Q: An exposed phenylalanine sits on a strand of large ribosomal subunit protein uL18 from Candidatus Berkelbacteria. How does this antibody Fv meet the surface around it?

Target: MTRKNIRKIGVKNKIGQTMRPKLYVFRSNKEIYAQIIDGRSGKILVSASSLKIQDKKNKTQVAKIVGQKLAEKAKEASISQVIFNRRGYKYHGRVAALAEGARQSGLKF

Starting design: VH: QVQLVQSGAEVKKPGSSVKVSCKASGGSFSKYAINWVRQAPGQGLEWMGGILPIFGPTNYAQKFQGRVTITADKSTSTAYMELSSLRSEDTAVYYCARNNGPIESYEYGMDVWGQGTTVTVSS VL: QSVLTQPPSASGTPGQRVTISCSGSSSNIGRLNINWYQQLPGTAPKLLIYDNNKRPSGVPDRFSGSKSGTSASLAISGLQSEDEADYYCAASFNLFGPQVFGGGIKLTVL

Backbone model:
């Protein structure tokens, strides 16, 4: 069986700290998207994107709105606290604006 | 209406690489995840990895990490899967498949499949 | 990774109702969306059920899916000869994340 990673790590204490929902941000030149995933399963719990936002002239403001929408959906799903995952992204510009919008709408991280 | 058309069958030697293409037509491409699934002769389906073309991130099954590279070209609506260091057990039909919903839909079924690309690895 | 278990085969006669099972764990079936695929010989898989119990457009309502605890089921009512195929359950994690397939079950229509 080449499934060696499924039994590599025992069920232990560090999994508890990494089990909090995780917030991931994705961006392209024109769009931004964020999702909150279940820390244990990886299932998407809520997400929001800029795809249906009409006025996209100010990309930083659009990112903030996406963060606000994400946090509102999180609240409806009873998610109050997440881990912000910055894999490969610098915390500035649109990524920071999204995070600020989410925080302003009550999401803790 | 959306169709995925894959590149043709290939015969490869052990140790070489293969790159399979998957072109979308008749519908949206970049906003849908593209997954790669293979099926060895007489075996079941095996997920290899996926990509979300509009943003570019990939995810790979750990079994293939380090050997598989999945890419997409939005201008041609084409996804690619490259598998390196081929071995005889890589002989399989390779499928690309598109999710049934775009991002935010929470729909993760693969409802549009390419016709499959047979890759034979033999000496 | 997670393992989904399906019996290797099942059979039925035309008109009969057949239930195909998929067994897993609390970490997969208990938490994740389950999809079902039909694969006719020599063809690509076809999505029959997504999100546990939803049918894509064009899939007849004689196909139904359900999930309970660590088990998922595909029911086929009014069995037809063209339903002879391999059937796979799959657990989905994310848009482009891991897809875990069961081993497949060959359904023979007698």
């Amino acid at each position: 069986m080449t499934r060696k990673n499924i039994r590599k790590i025992g069920v232990k204490n560090k999994i508890g700290q990494t089990m909090r929902p995780k917030l991931y941000v994705f961006r392209s030149n024109k769009e931004i998207y964020a999702q909150i995933i279940d820390g244990r399963s990886g299932k998407i719990l809520v997400s929001a994107s800029s795809l249906k936002i009409q006025d996209k002239k100010n990309k930083t403001q659009v990112a903030k709105i996406v963060g606000q929408k994400l946090a509102e959906k999180a609240k409806e799903a009873s998610i109050s606290q997440v881990i912000f995952n910055r894999r490969g992204y610098k915390y500035h510009g649109r990524v920071a604006a999204l995070a600020e919008g989410a925080r302003q709408s009550g999401l803790k991280f | 209406q959306v169709q995925l058309v894959q590149s043709g069958a290939e015969v490869k030697k052990p140790g070489s690489s293969v790159k399979v293409s998957c072109k979308a037509s008749g519908g949206s491409f970049s906003k849908y995840a593209i997954n790669w699934v293979r099926q060895a002769p007489g075996q079941g389906l095996e997920w290899m990895g996926g990509i979300l073309p509009i943003f570019g991130p990939t995810n790979y099954a750990q079994k293939f990490q380090g050997r598989v590279t999945i890419t997409a070209d939005k201008s041609t609506s084409t996804a690619y899967m490259e598998l390196s260091s081929l071995r005889s057990e890589d002989t399989a039909v390779y499928y690309c498949a598109r999710n049934n919903g775009p991002i935010e839909s929470y729909e993760y079924g693969m409802d549009v499949w390419g016709q499959g690309t047979t890759v034979t690895v033999s000496s | 990774q997670s393992v989904l278990t399906q019996p290797p085969s099942a059979s039925g006669t035309p008109g009969q109702r057949v239930t195909i099972s998929c067994s897993g764990s609390s970490s997969n079936i208990g938490r994740l969306n389950i999809n079902w695929y039909q694969q006719l010989p020599g063809t690509a898989p076809k999505l029959l059920i997504y999100d546990n119990n939803k049918r894509p457009s064009g899939v007849p309502d004689r196909f139904s899916g359900s999930k309970s605890g660590t088990s998922a089921s595909l029911a086929i009512s009014g069995l037809q000869s063209e339903d002879e195929a391999d059937y796979y359950c799959a657990a989905s994690f994310n848009l482009f994340g891991p897809q875990v397939f069961g081993g497949g079950i060959k359904l023979t229509v007698l």

A: That residue, target F26, touches heavy F55, heavy P57 and light F96. CDR-H3 lies along target residues 44 to 51, and the light chain meets the loop from target R40 to I44. Numbering is sequential along each chain. All structures and binding outcomes here are computed, not measured.

Q: With the starting design as the baseline, what do heavy I103F and light F93Y do?

A: Predicted binding is much weaker. Heavy I103 in CDR-H3 rests against target Y33 and L51, while light F93 in CDR-L3 only grazes target S41 to I44. Both substitutions add bulk, so crowding is possible, but the variant has no reliable pose to confirm it.

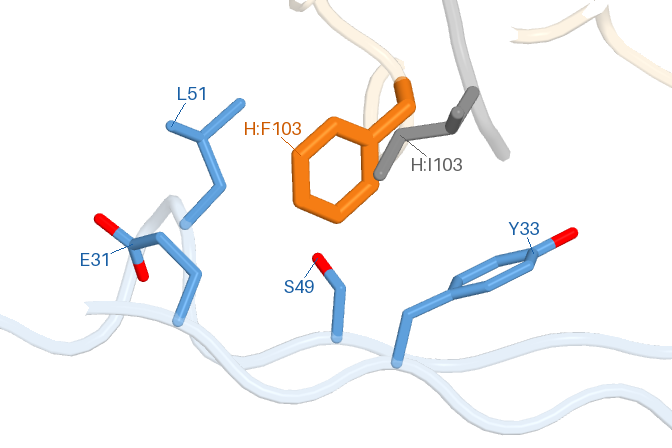
Heavy I103F near target Y33, S49 and L51, with the old side chain gray, the new one orange and target residues blue. Each close-up shows one of several predicted models, with close polar atoms joined by dashes; the description keeps to bonds found in a majority of the models.

Q: What about heavy I103P with light N33G?

A: The pair underperforms badly in silico, and its placement is uncertain. Proline shortens the side chain facing target Y33 and L51 and constrains the backbone. Glycine may loosen CDR-L1, where light N33 brushes target K43. Either could disturb a loop's shape.

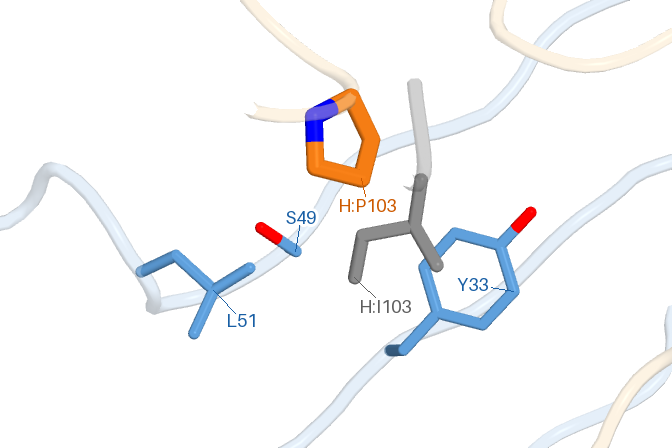
Heavy I103P beside target Y33, S49 and L51.

Q: How do heavy Y108T and light N94D fare?

A: They are predicted to diminish binding sharply. Both original residues touch target I44, and light N94 hydrogen-bonds to the backbone of target G42. Aspartate cannot donate a hydrogen bond as asparagine can, which may matter, though the new contacts are unresolved.

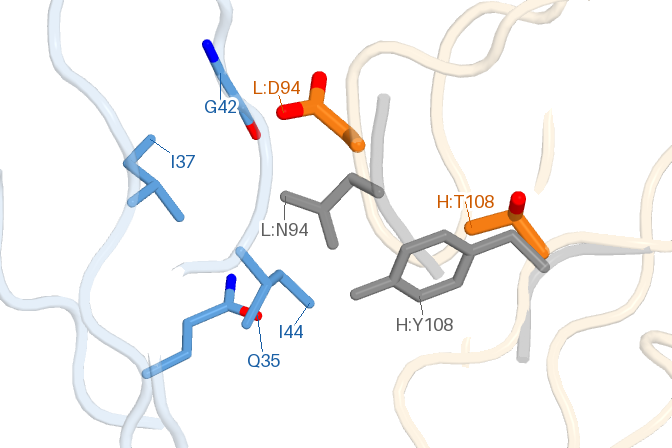
Light N94D and heavy Y108T, overlaid on the baseline pose near target G42 and I44.

Q: And light N94S with light F96E?

A: By the model, this variant is far less likely to bind and finds no convincing position. Serine may fall short of the target G42 backbone, and glutamate puts a charge where a ring lay against target F26, plausibly a poor exchange.

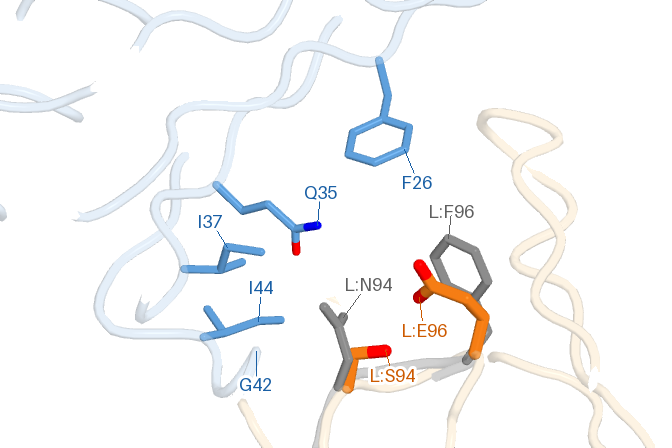
Light N94S and F96E, overlaid on the baseline pose near target F26, G42 and I44.

Q: What happens in CDR-H2 with heavy I54V and F55T?

A: Predicted binding becomes far weaker. Heavy I54 makes only glancing contact, but heavy F55 nestles among target F26, R27, S28, E31, I32 and Y33. Small, polar threonine probably cannot fill that space, although no dependable structure emerges.

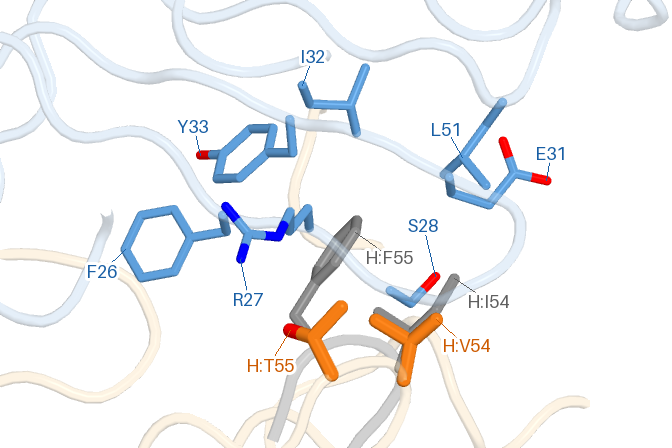
Heavy I54V and F55T, overlaid on the baseline pose near target F26, S28 and Y33.

Q: What does the trial of heavy Y106M and Y108T show?

A: It outperforms the baseline by a wide margin in silico and replaces it. Heavy Y106 touches target I44 and V46 and hydrogen-bonds to S47. Methionine gives up those bonds but lies along target I44, L45, V46 and S47, suggesting that a flexible, nonpolar chain suits this largely hydrophobic stretch.

Heavy T108 loses the tyrosine's contact with target I44. Meanwhile, light F93 settles against target G42, and light N94 switches its hydrogen bond to target Q35. Heavy Y108T also appears in an earlier losing pair, so its own contribution is unclear.

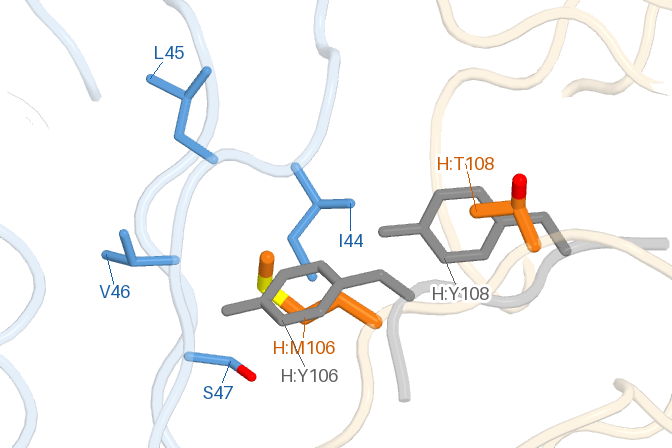
Heavy Y106M and Y108T with target I44, L45, V46 and S47.

Q: On that baseline, what do heavy L52I and light L32F do?

A: They greatly diminish predicted binding, leaving no trustworthy pose. Heavy L52 contacts target Y33, and light L32 contacts target K43. Both replacements remain hydrophobic, so the trouble may be shape: a shifted branch or a larger ring.

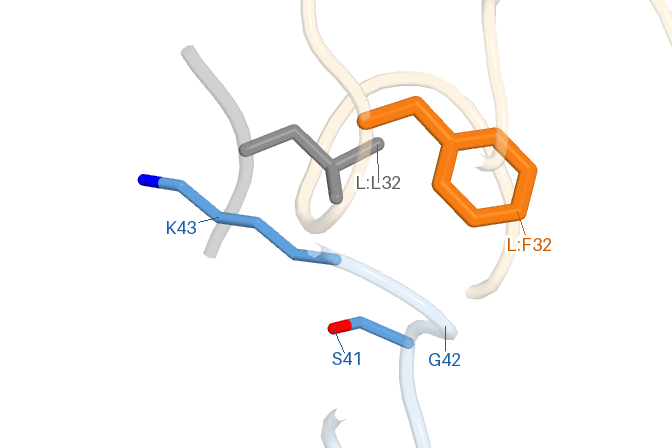
Light L32F beside target S41, G42 and K43.

Q: How about heavy K31Y with light F96W?

A: Predicted binding is stronger, and both substitutions join the baseline. In CDR-H1, tyrosine keeps the lysine's contact with target L51 and adds packing and a hydrogen bond to target E31. Tryptophan keeps target F26 and also reaches Q35. Heavy I103 trades target L51 for S49 and gains a backbone hydrogen bond to target Y33. Both new rings seem to extend existing contacts, though their effects cannot be separated.

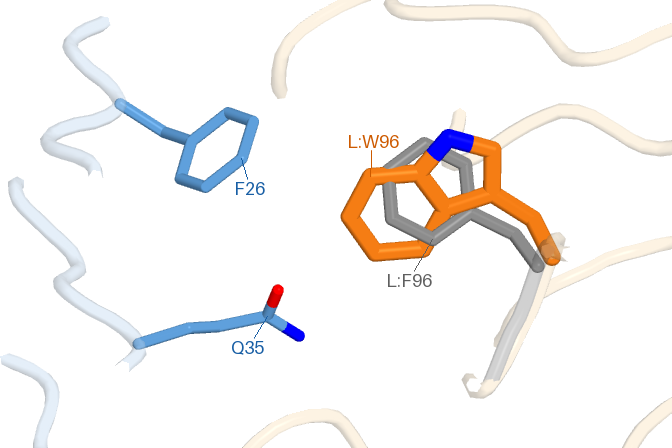
Light F96W beside target F26 and Q35.

Q: What follows from heavy P57M and light N94Q?

A: The design is much less likely to bind, by the model. Methionine keeps target F26 and adds R87, but glutamine loses the hydrogen bond to target Q35 and rests on I44 instead. Light W96 also loses target Q35. Those losses, or the loss of proline's rigidity, may outweigh the added contacts.

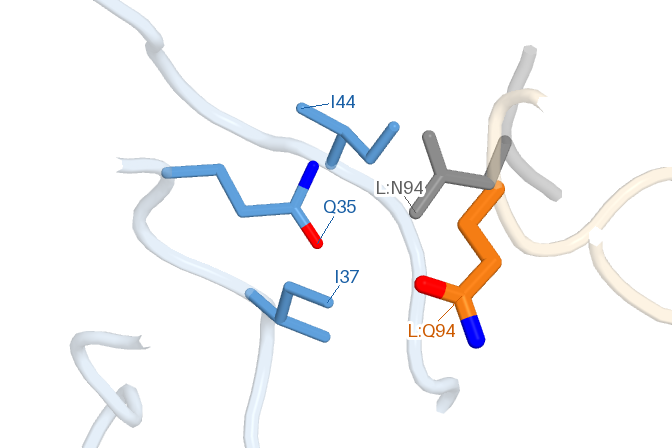
Light N94Q near target Q35, I37 and I44.

Q: And heavy Y31N with light N94S?

A: This trial underperforms severely in silico. Heavy N31 loses target E31 and scarcely reaches L51, while light S94 touches target I44 without bonding to Q35. Heavy I103 also loses its bond to target Y33. The shorter side chains are still polar but apparently lack the reach.

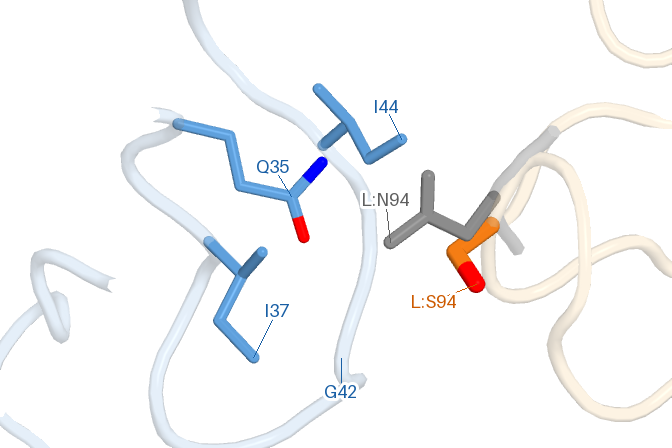
Light N94S among target Q35, I37, G42 and I44.

Q: What do heavy Y31F and P57D give?

A: Much weaker predicted binding, with no settled pose. Phenylalanine lacks the hydroxyl that presumably bonds to target E31, and aspartate brings a charge to the position facing target F26. Either could be responsible.

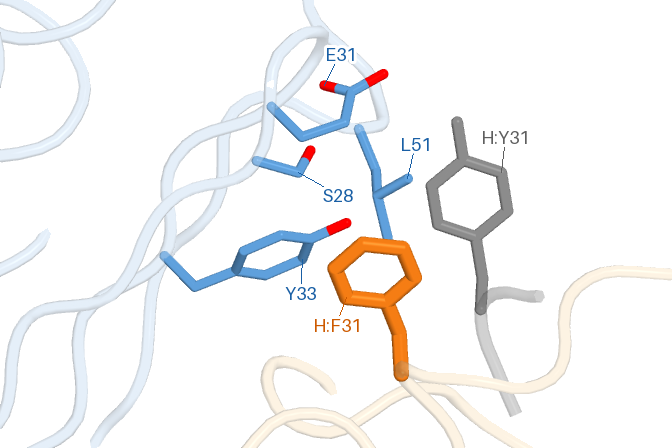
Heavy Y31F near target E31, Y33 and L51.

Q: What if those positions take heavy Y31P and P57L?

A: Predicted binding is weaker, though less drastically. Leucine preserves the contact with target F26, and proline retains target L51 but loses E31. Light R31 also loses its backbone hydrogen bond to target K43. The missing polar contacts may explain the decline.

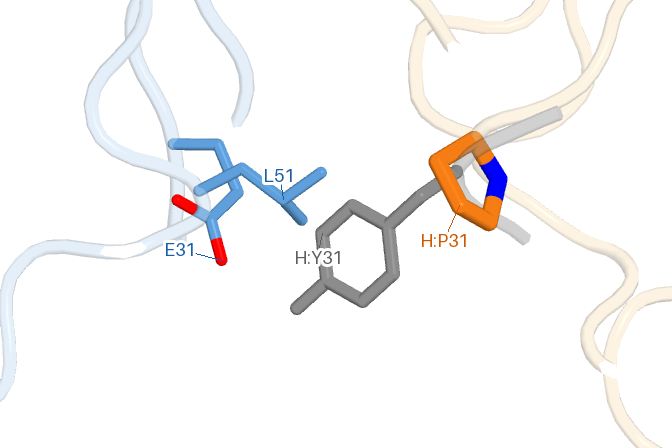
Heavy Y31P beside target E31 and L51.

Q: How does heavy Y31R do with light F93L?

A: The model makes binding far less likely and cannot place the variant confidently. Arginine could in principle pair with target E31, but it sacrifices the tyrosine ring. Light F93 lies against target S41 and G42 and shares a backbone hydrogen bond with I44, an arrangement leucine may support less well.

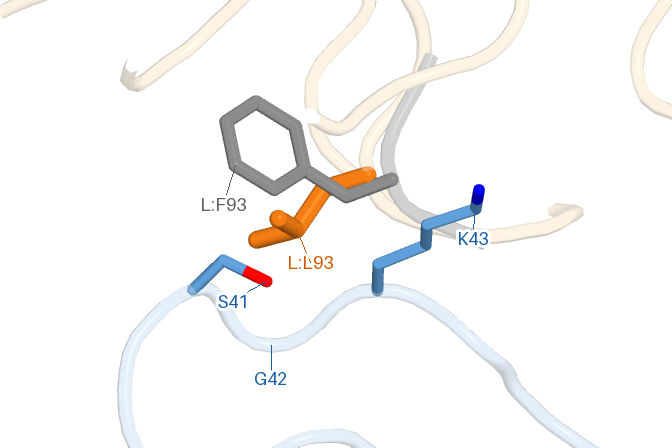
Light F93L, overlaid on the baseline pose near target S41, G42 and K43.

Q: What about light L32I and L95M?

A: Predicted binding is about the same, so the baseline stays. Isoleucine eases away from target K43. Light L95 only skims target Y33, and methionine likewise skims target Y33, Q35 and I44. Heavy I103 loses its bond to target Y33, while light R31 no longer sits near the like-charged target R40, so gains and losses may cancel.

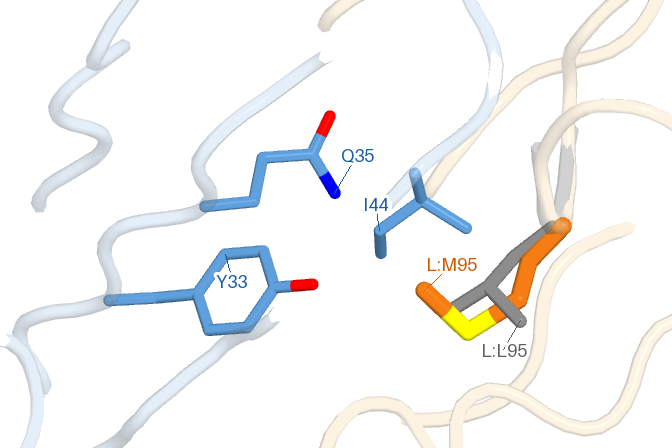
Light L95M near target Y33, Q35 and I44.

Q: And heavy F55M with heavy E104K?

A: They are predicted to diminish binding greatly, and no reliable pose results. Heavy E104 hydrogen-bonds to target S49 and forms a salt bridge with target K73, which lysine would probably repel. Methionine also removes the flat ring lying among target F26, Y33 and their neighbors.

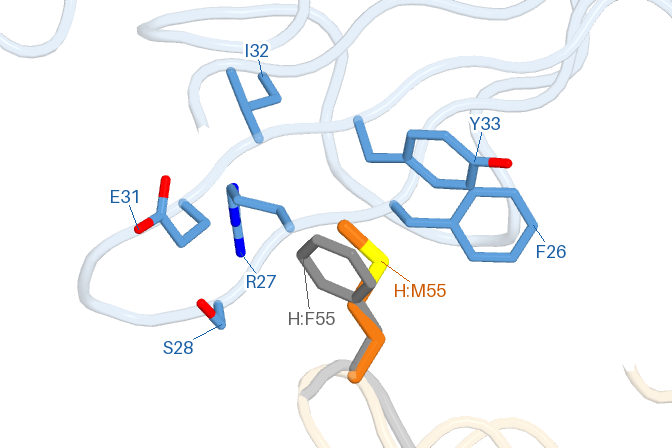
Heavy F55M, overlaid on the baseline pose near target F26, R27 and Y33.

Q: Which design is best overall?

A: The one carrying heavy K31Y, Y106M and Y108T with light F96W. Its predicted binding is far stronger than the starting design's, and its interface is modelled with moderate confidence.

Final design: VH: QVQLVQSGAEVKKPGSSVKVSCKASGGSFSYYAINWVRQAPGQGLEWMGGILPIFGPTNYAQKFQGRVTITADKSTSTAYMELSSLRSEDTAVYYCARNNGPIESMETGMDVWGQGTTVTVSS VL: QSVLTQPPSASGTPGQRVTISCSGSSSNIGRLNINWYQQLPGTAPKLLIYDNNKRPSGVPDRFSGSKSGTSASLAISGLQSEDEADYYCAASFNLWGPQVFGGGIKLTVL

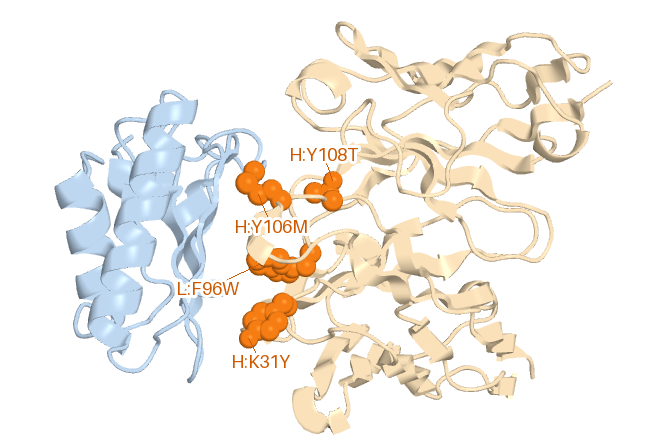
The final complex, with the target pale blue, the binder pale orange and side chains that differ from the start as orange spheres.

Q: What does this target want from a binder?

A: The predictions favor aromatic rings at heavy 55 and light 96 around target F26, with proline at heavy 57. They also favor tyrosine at heavy 31 for target E31 and L51. In CDR-H3, the preferred set is isoleucine at heavy 103 against target Y33, glutamate at heavy 104 for target S49 and K73, and methionine at heavy 106 along target I44 to V46. Light N94 supplies an amide for target Q35, and light F93 covers target S41 and G42.

The predictions disfavor charges facing target F26, a positive charge facing target K73, smaller side chains at heavy 55, and replacing heavy Y31, heavy I103 or light N94. Because every trial pairs two substitutions, these single-position preferences remain inferences.